Student: The target is a DUF2147 domain-containing protein from Mucilaginibacter, possibly just one domain of it. Its sequence is MKRGLLIAGMLFFYCAVALAQNSEGDKITGRWISEKKNLVVEVYKYGREYKGRIVWFSDLDRPNYPEKMFTDYKNPDTTLRKRKLIGMDVLRDLVYNKNTGCWEDGLVYDCRSGKEWNSCLRLSKDGILYLTGYWHLKFIGKTATFQRANLNQALTSLSK

The starting design, a 64-residue helical minibinder, is DYRPWLEELLAVLEKKDAAQGGKEAETRRFVAMARRVLAEGRTPENEAAFQKLEGLYAVHREFQ

Modelled complex:
Amino acid sequence: MKRGLLIAGMLFFYCAVALAQNSEGDKITGRWISEKKNLVVEVYKYGREYKGRIVWFSDLDRPNYPEKMFTDYKNPDTTLRKRKLIGMDVLRDLVYNKNTGCWEDGLVYDCRSGKEWNSCLRLSKDGILYLTGYWHLKFIGKTATFQRANLNQALTSLSK
Amino acid sequence: DYRPWLEELLAVLEKKDAAQGGKEAETRRFVAMARRVLAEGRTPENEAAFQKLEGLYAVHREFQ
Repeated sequence: MKRGLLIAGMLFFYCAVALAQNSEGDKITGRWISEKKNLVVEVYKYGREYKGRIVWFSDLDRPNYPEKMFTDYKNPDTTLRKRKLIGMDVLRDLVYNKNTGCWEDGLVYDCRSGKEWNSCLRLSKDGILYLTGYWHLKFIGKTATFQRANLNQALTSLSK
Repeated sequence: DYRPWLEELLAVLEKKDAAQGGKEAETRRFVAMARRVLAEGRTPENEAAFQKLEGLYAVHREFQ
């Protein structure tokens, strides 16, 4: 039907426009692999904020594999220590700031130490995601870099 | 003794403050805070400042 085709075209155009209007903050969503290729984090939208969860990590340099290496055993809250690392949120409260082009005022949880830091994210034009964990001063903090996970890396993280 | 680590922290802060052209208020605030504690020694009046400096140095060490 001619009207059906026009309506479908308008809906498609409207969806494309809506995606473009919302896409600046959403550019960081998806799966990201660390520079050392030992961690994949999935960034996802939660309301007006962004979160990130562990979807895969390498344990090849730990041949003993003690059970607590797979759990949040360093958490200062003893009731949380048995939760699994896979699927755990490690980034939260990030809000896109269009004036800076960054995702700001977030938190990052380091499961290796049980410590939580302030966090911010920046996405370079080359597609590198820069995560800075800090307290007060970003330049005293630590920055880790991530690249988008390729298909094999994404499929590996899904198999876990 | 806190003086060696606080002098190390101040050097890091002063280098960054200079690189920022003195334009970043939080950096300058920490420079002033570190200088004050080094000049006065540790006092009840600057203890909150000292604790912030100690915490910031711990972060510096952790991320080296």

Where on the target is the site?

Tutor: It spans strand residues K115, W117, G133, Y134, G141 and K142, and loop residues S113, W135, H136, L137, F139 and I140. Every structure and verdict here comes from prediction, with no affinity measured. Each candidate mutates the binder and is compared with the baseline, the best design so far.

Student: What happens with L9R, F30L and E62H together?

Tutor: The modelled interface deteriorates sharply, and no reliable pose emerges. In the baseline, binder L9 grazes target I140, F30 rests against target H136 and L137, and E62 lies on target W117 while forming a salt bridge with K115. Histidine removes that negative charge, but any of the three mutations could be responsible.

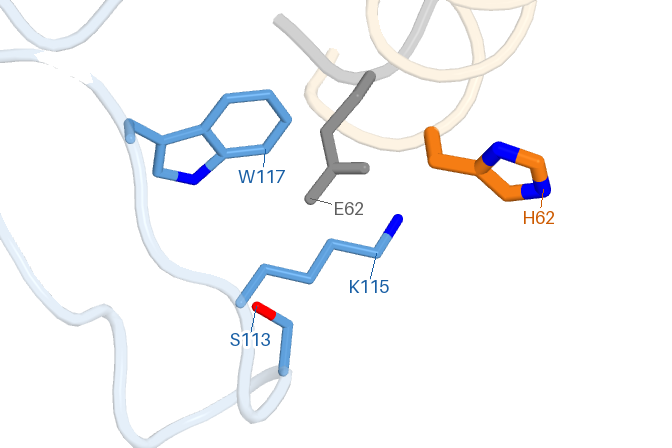
E62H on the baseline pose near target S113, K115 and W117, with the old side chain gray, the new one orange and the target blue. In every panel, a dashed line is a polar contact in that particular model; the discussion ignores those that don't recur across predictions.

Student: How about K52P, L56F and E62R, all in the third helix?

Tutor: They are expected to hurt badly. Binder K52 skims target W135, and L56 nestles against W135, L137 and I140; the candidate has no dependable placement. Proline can break a helix, phenylalanine adds bulk and arginine may repel target K115, so there are several suspects.

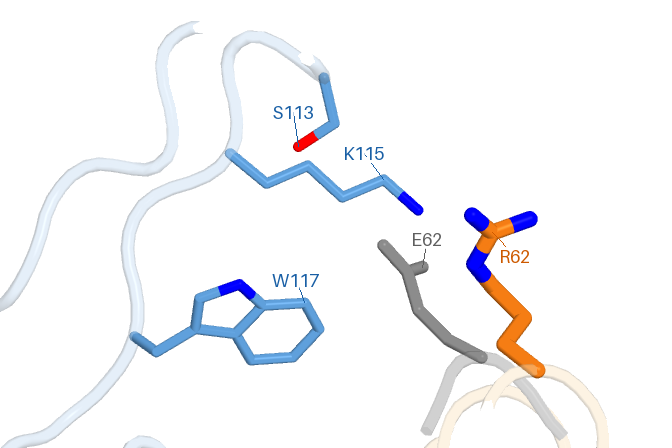
E62R on the baseline pose near target S113, K115 and W117.

Student: And E26D, in the second helix?

Tutor: It is predicted to be harmless, with no gain, so the baseline stays. Glutamate hydrogen-bonds to target H136 and leans on L137, whereas the shorter aspartate only brushes L137. That hydrogen bond appears dispensable.

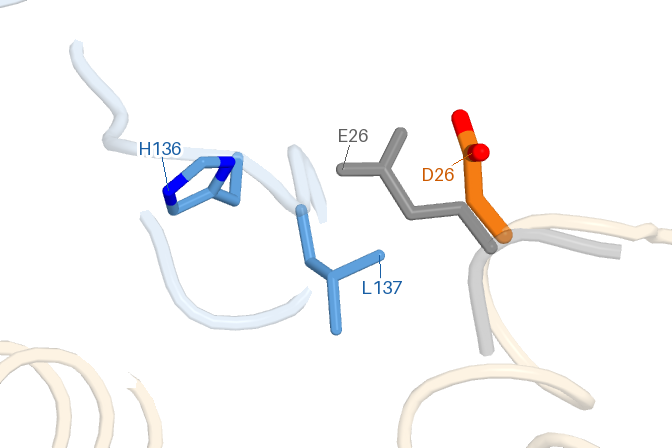
E26D beside target H136 and L137.

Student: What do T27I, E62V and F63Y do?

Tutor: The set is predicted to be very harmful and leaves the pose uncertain. Binder T27 normally meets target F139, and F63 sits against target W117, G141 and K142. Valine cannot form E62's salt bridge, and tyrosine adds a hydroxyl that needs room, but their effects cannot be separated.

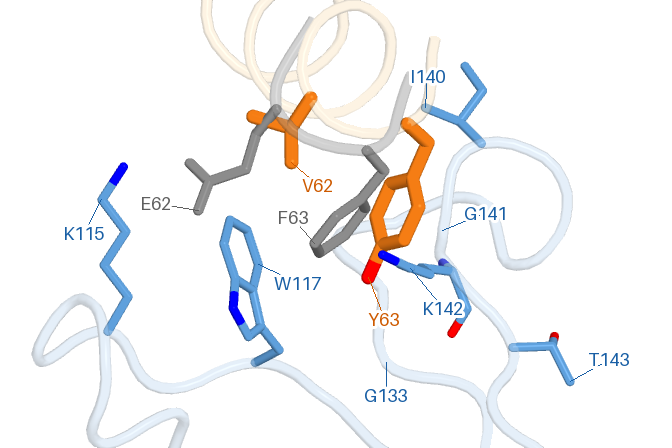
F63Y and E62V on the baseline pose near target K115, W117, I140, G141 and K142.

Student: What about F30L alone?

Tutor: By itself it is expected to hurt greatly, with no credible pose remaining. Leucine is still hydrophobic, so I infer that target H136 and L137 need the broad face of an aromatic ring. This mutation could also account for the first candidate's result.

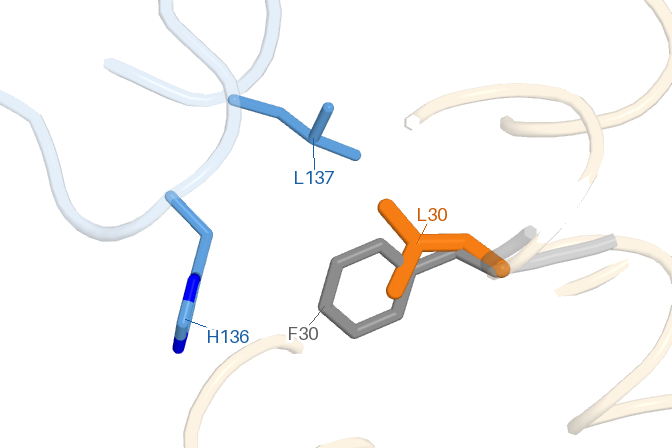
F30L on the baseline pose beside target H136 and L137.

Student: And K16L, in the first helix?

Tutor: The modelled interface deteriorates severely. Lysine lies against target F139, while the leucine variant finds no convincing position on the target. Leucine would ordinarily suit an aromatic neighbor, so the contacts do not explain this.

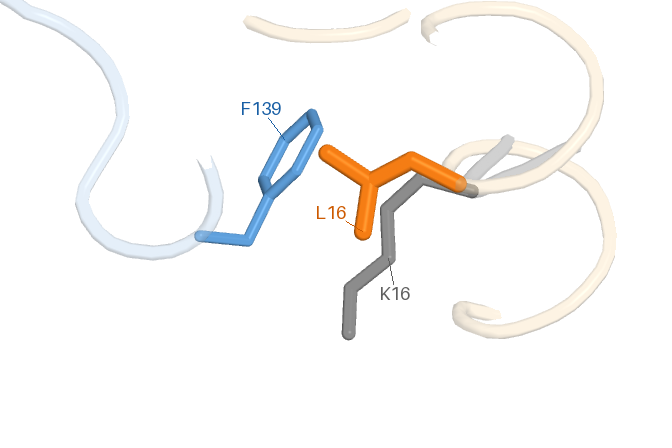
K16L on the baseline pose beside target F139.

Student: How does H60Y fare?

Tutor: It is expected to help and becomes the baseline. Both histidine and tyrosine only graze target I140, and binder T27 loses its contact with F139. A larger ring may suit this hydrophobic edge, but the contacts show no clear cause.

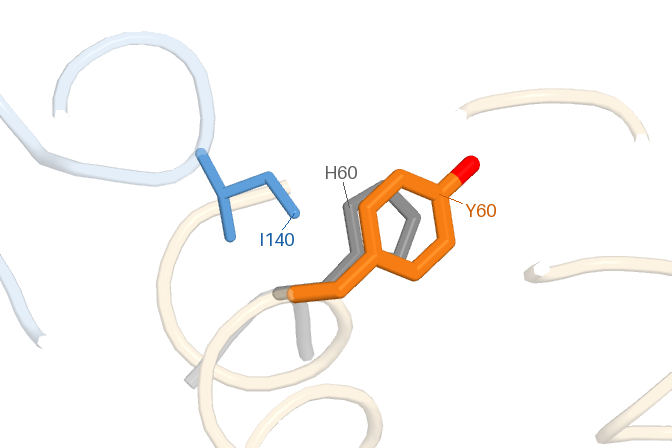
H60Y beside target I140.

Student: What follows from K52R, L56I and F63L?

Tutor: They are predicted to be strongly harmful, and no trustworthy pose remains. In the baseline, binder K52 brushes target W135 and H136, L56 meets W135 and I140, and F63 covers W117, G141 and K142. Charge and hydrophobicity are preserved, which suggests that shape matters somewhere among the three.

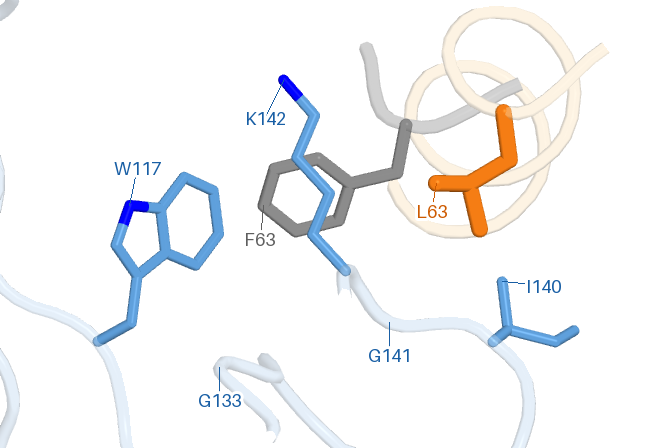
F63L near target W117, G133, I140, G141 and K142.

Student: What about K16E, F30R and Y60D?

Tutor: The modelled interface deteriorates drastically, with no settled pose. The original residues face target F139, H136 with L137, and I140, respectively. Swapping two rings for charges and reversing another charge probably suits this largely nonpolar surface poorly, though no single mutation can be blamed.

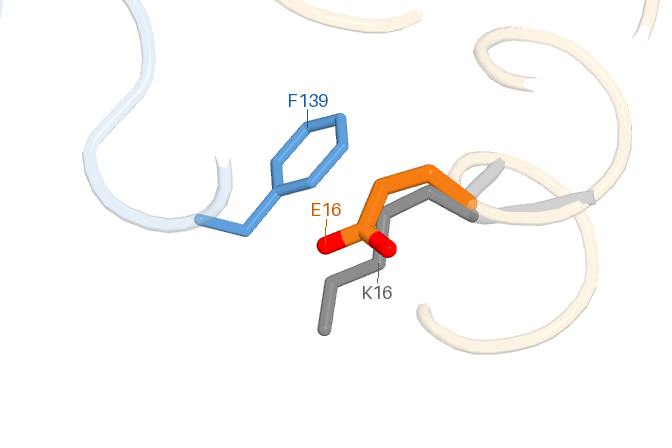
K16E on the baseline pose beside target F139.

Student: And K16W, V59I and F63D?

Tutor: Together they are expected to hurt considerably. Binder W16 still meets target F139. I59 keeps valine's contacts with target W135 and I140 but loses W117, and D63 leaves W117 and barely reaches G141 and K142. Binder L56 loses W135, while E62 leaves W117 and switches its salt bridge from K115 to K142. The new charge pair apparently cannot make up for the lost packing.

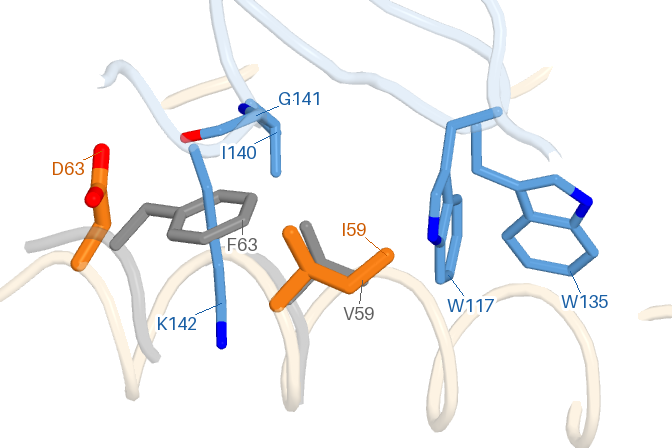
V59I and F63D, with the old binder laid onto the new pose, near target W117, W135, I140, G141 and K142.

Student: What does F30W do?

Tutor: It is predicted to be harmless, but no better, so it is not adopted. Tryptophan covers target H136 and L137 as phenylalanine does. Binder L13 gains contact with F139, and E26 loses its hydrogen bond to H136. This fits the idea that position 30 needs an aromatic face.

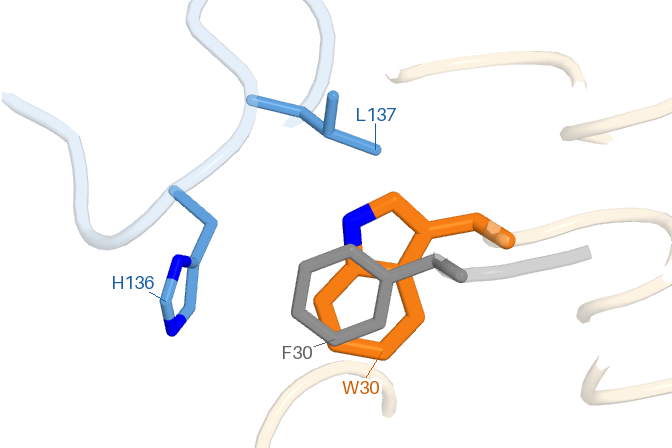
F30W beside target H136 and L137.

Student: Suppose F30W comes with K16G and V59A?

Tutor: The modelled interface improves, and all three enter the baseline. W30 keeps target H136 and L137, G16 only skims F139, and A59 holds W117 and W135 while releasing I140. Binder Q20 and T27 now meet F139 and Y60 settles against I140, although E26's hydrogen bond goes. Smaller side chains may let their neighbors approach. Since F30W alone is neutral, the gain probably involves K16G or V59A, but neither is isolated.

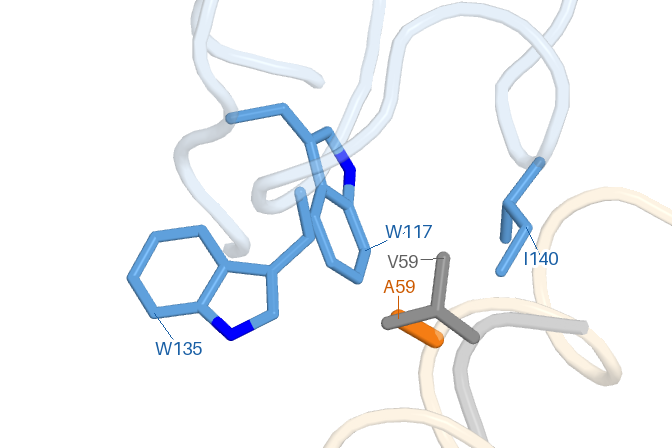
V59A near target W117, W135 and I140.

Student: What about A19K, E24N and A39E?

Tutor: The trio is predicted to be helpful and is carried forward. These positions, in the first helix, a loop and the second helix, have no steady target contact before or after. An effect on the binder's own fold or charge is possible, but the contacts leave the gain unexplained.

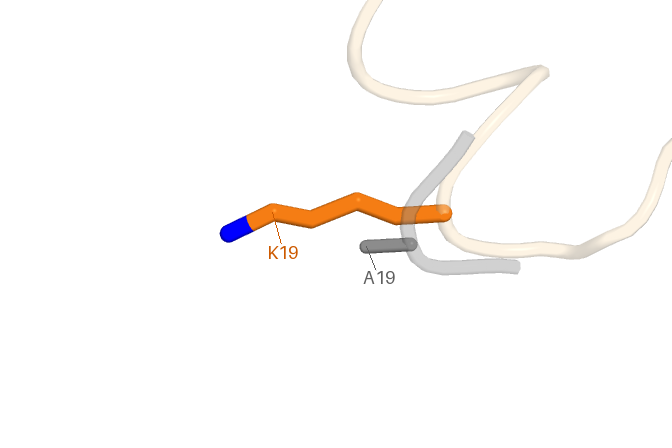
A19K, with no target residue close enough to draw.

Student: How do E26I, A59V and F63D fare?

Tutor: They are expected to hurt heavily, leaving no reliable pose. In this baseline, binder E26 touches target L137, A59 meets W117 and W135, and F63 reaches W117, G133, Y134, I140, G141 and K142. A small, charged aspartate seems a poor filler for that pocket, though the other mutations may contribute.

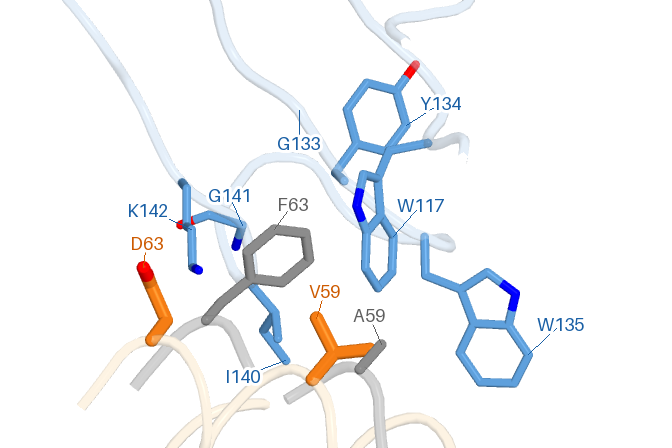
F63D and A59V near target W117, G133, Y134, W135, I140, G141 and K142.

Student: And V12F, Q20S and T27I?

Tutor: The modelled interface deteriorates steeply, and the binder's placement becomes uncertain. Binder V12 and T27 press against target F139, with Q20 just touching it. Enlarging two of these neighbors might crowd the ring, but the three mutations are not tested separately.

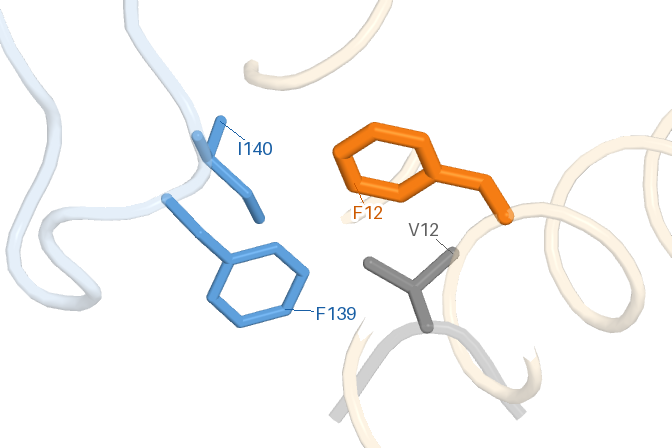
V12F beside target F139 and I140.

Student: What does L13F do alone?

Tutor: It is predicted to be highly harmful. Leucine fits against target F139, whereas phenylalanine yields no credible pose. The space there is probably too tight for a second rigid ring.

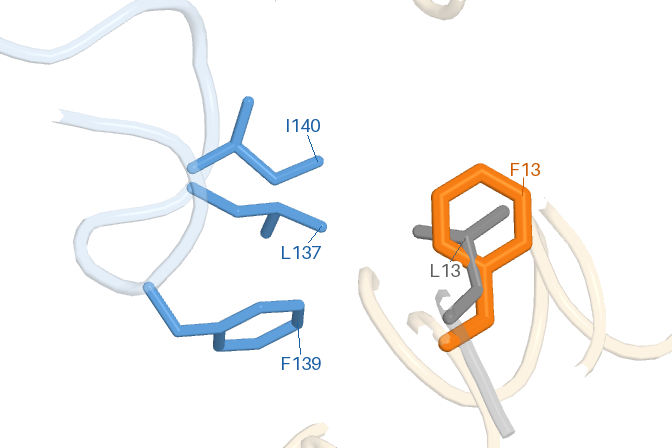
L13F near target L137, F139 and I140.

Student: And F63E alone?

Tutor: That mutation is expected to hurt severely, with no dependable pose. Glutamate might seem a partner for target K142, but it replaces a ring lodged among W117, Y134, I140 and the two glycines. Glycines expose flat backbone, which plausibly suits an aromatic face better than a charge that needs water.

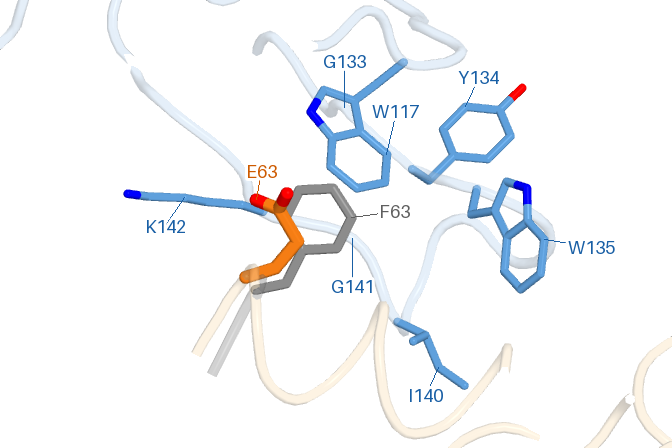
F63E among target W117, G133, Y134, W135, I140, G141 and K142.

Student: What about L56I by itself?

Tutor: The modelled interface deteriorates a great deal. Leucine touches target W135, H136 and I140, while isoleucine keeps only W135. Binder W30 also loses H136 and L137, and E26 trades its L137 contact for a hydrogen bond to H136. Isoleucine branches closer to the backbone, which may shift the target loop's fit against both helices.

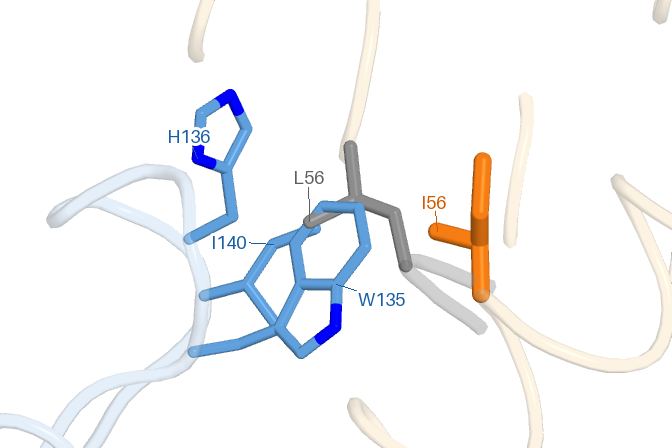
L56I near target W135, H136 and I140.

Student: What happens with D1N, A59V and F63N?

Tutor: The combination is predicted to be very harmful. Binder position 1 has no steady target contact either way, and V59 adds I140 to alanine's contacts. N63 hydrogen-bonds to the backbone of target I140 and G141 and touches G141 and K142, but loses W117, G133 and Y134. Binder V12 gains I140 and E26 bonds to H136, while Y60 loses I140 and E62 stops packing on W117. The new hydrogen bonds seem a poor exchange for the ring, though F63N is not isolated.

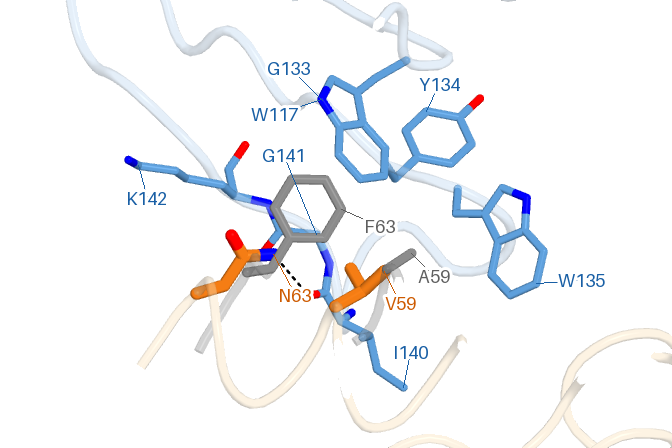
F63N and A59V among target W117, G133, Y134, W135, I140, G141 and K142.

Student: Which design is best overall?

Tutor: The baseline carrying K16G, A19K, E24N, F30W, A39E, V59A and H60Y. Its modelled interface improves greatly over the start and is predicted with confidence. Its sequence is DYRPWLEELLAVLEKGDAKQGGKNAETRRWVAMARRVLEEGRTPENEAAFQKLEGLYAAYREFQ

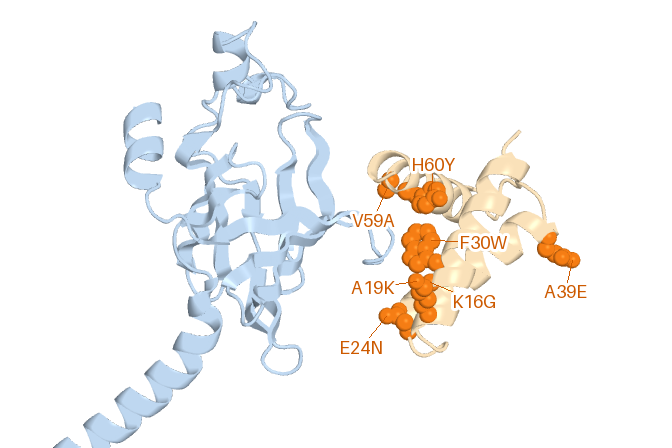
The final complex, with the target pale blue, the binder pale orange and side chains that differ from the start as orange spheres.

Student: So what does this target want from a binder?

Tutor: The predictions favor closely fitted nonpolar packing. They favor phenylalanine at binder position 63, between target W117 and G141, leucine at 56 against W135 and I140, and phenylalanine or tryptophan at 30 over H136 and L137. Target F139 is held by binder V12, L13 and T27, and tyrosine is preferred to histidine at 60, beside I140. Small residues at 16 and 59 are favored as part of a combination. Binder E62 keeps its salt bridge to target K115, though its value is never isolated, while E26's hydrogen bond looks optional.

The predictions argue against a charge at 63, leucine at 16 or 30, phenylalanine at 13 and isoleucine at 56. Here, even a chemically similar side chain can be very costly if its shape differs.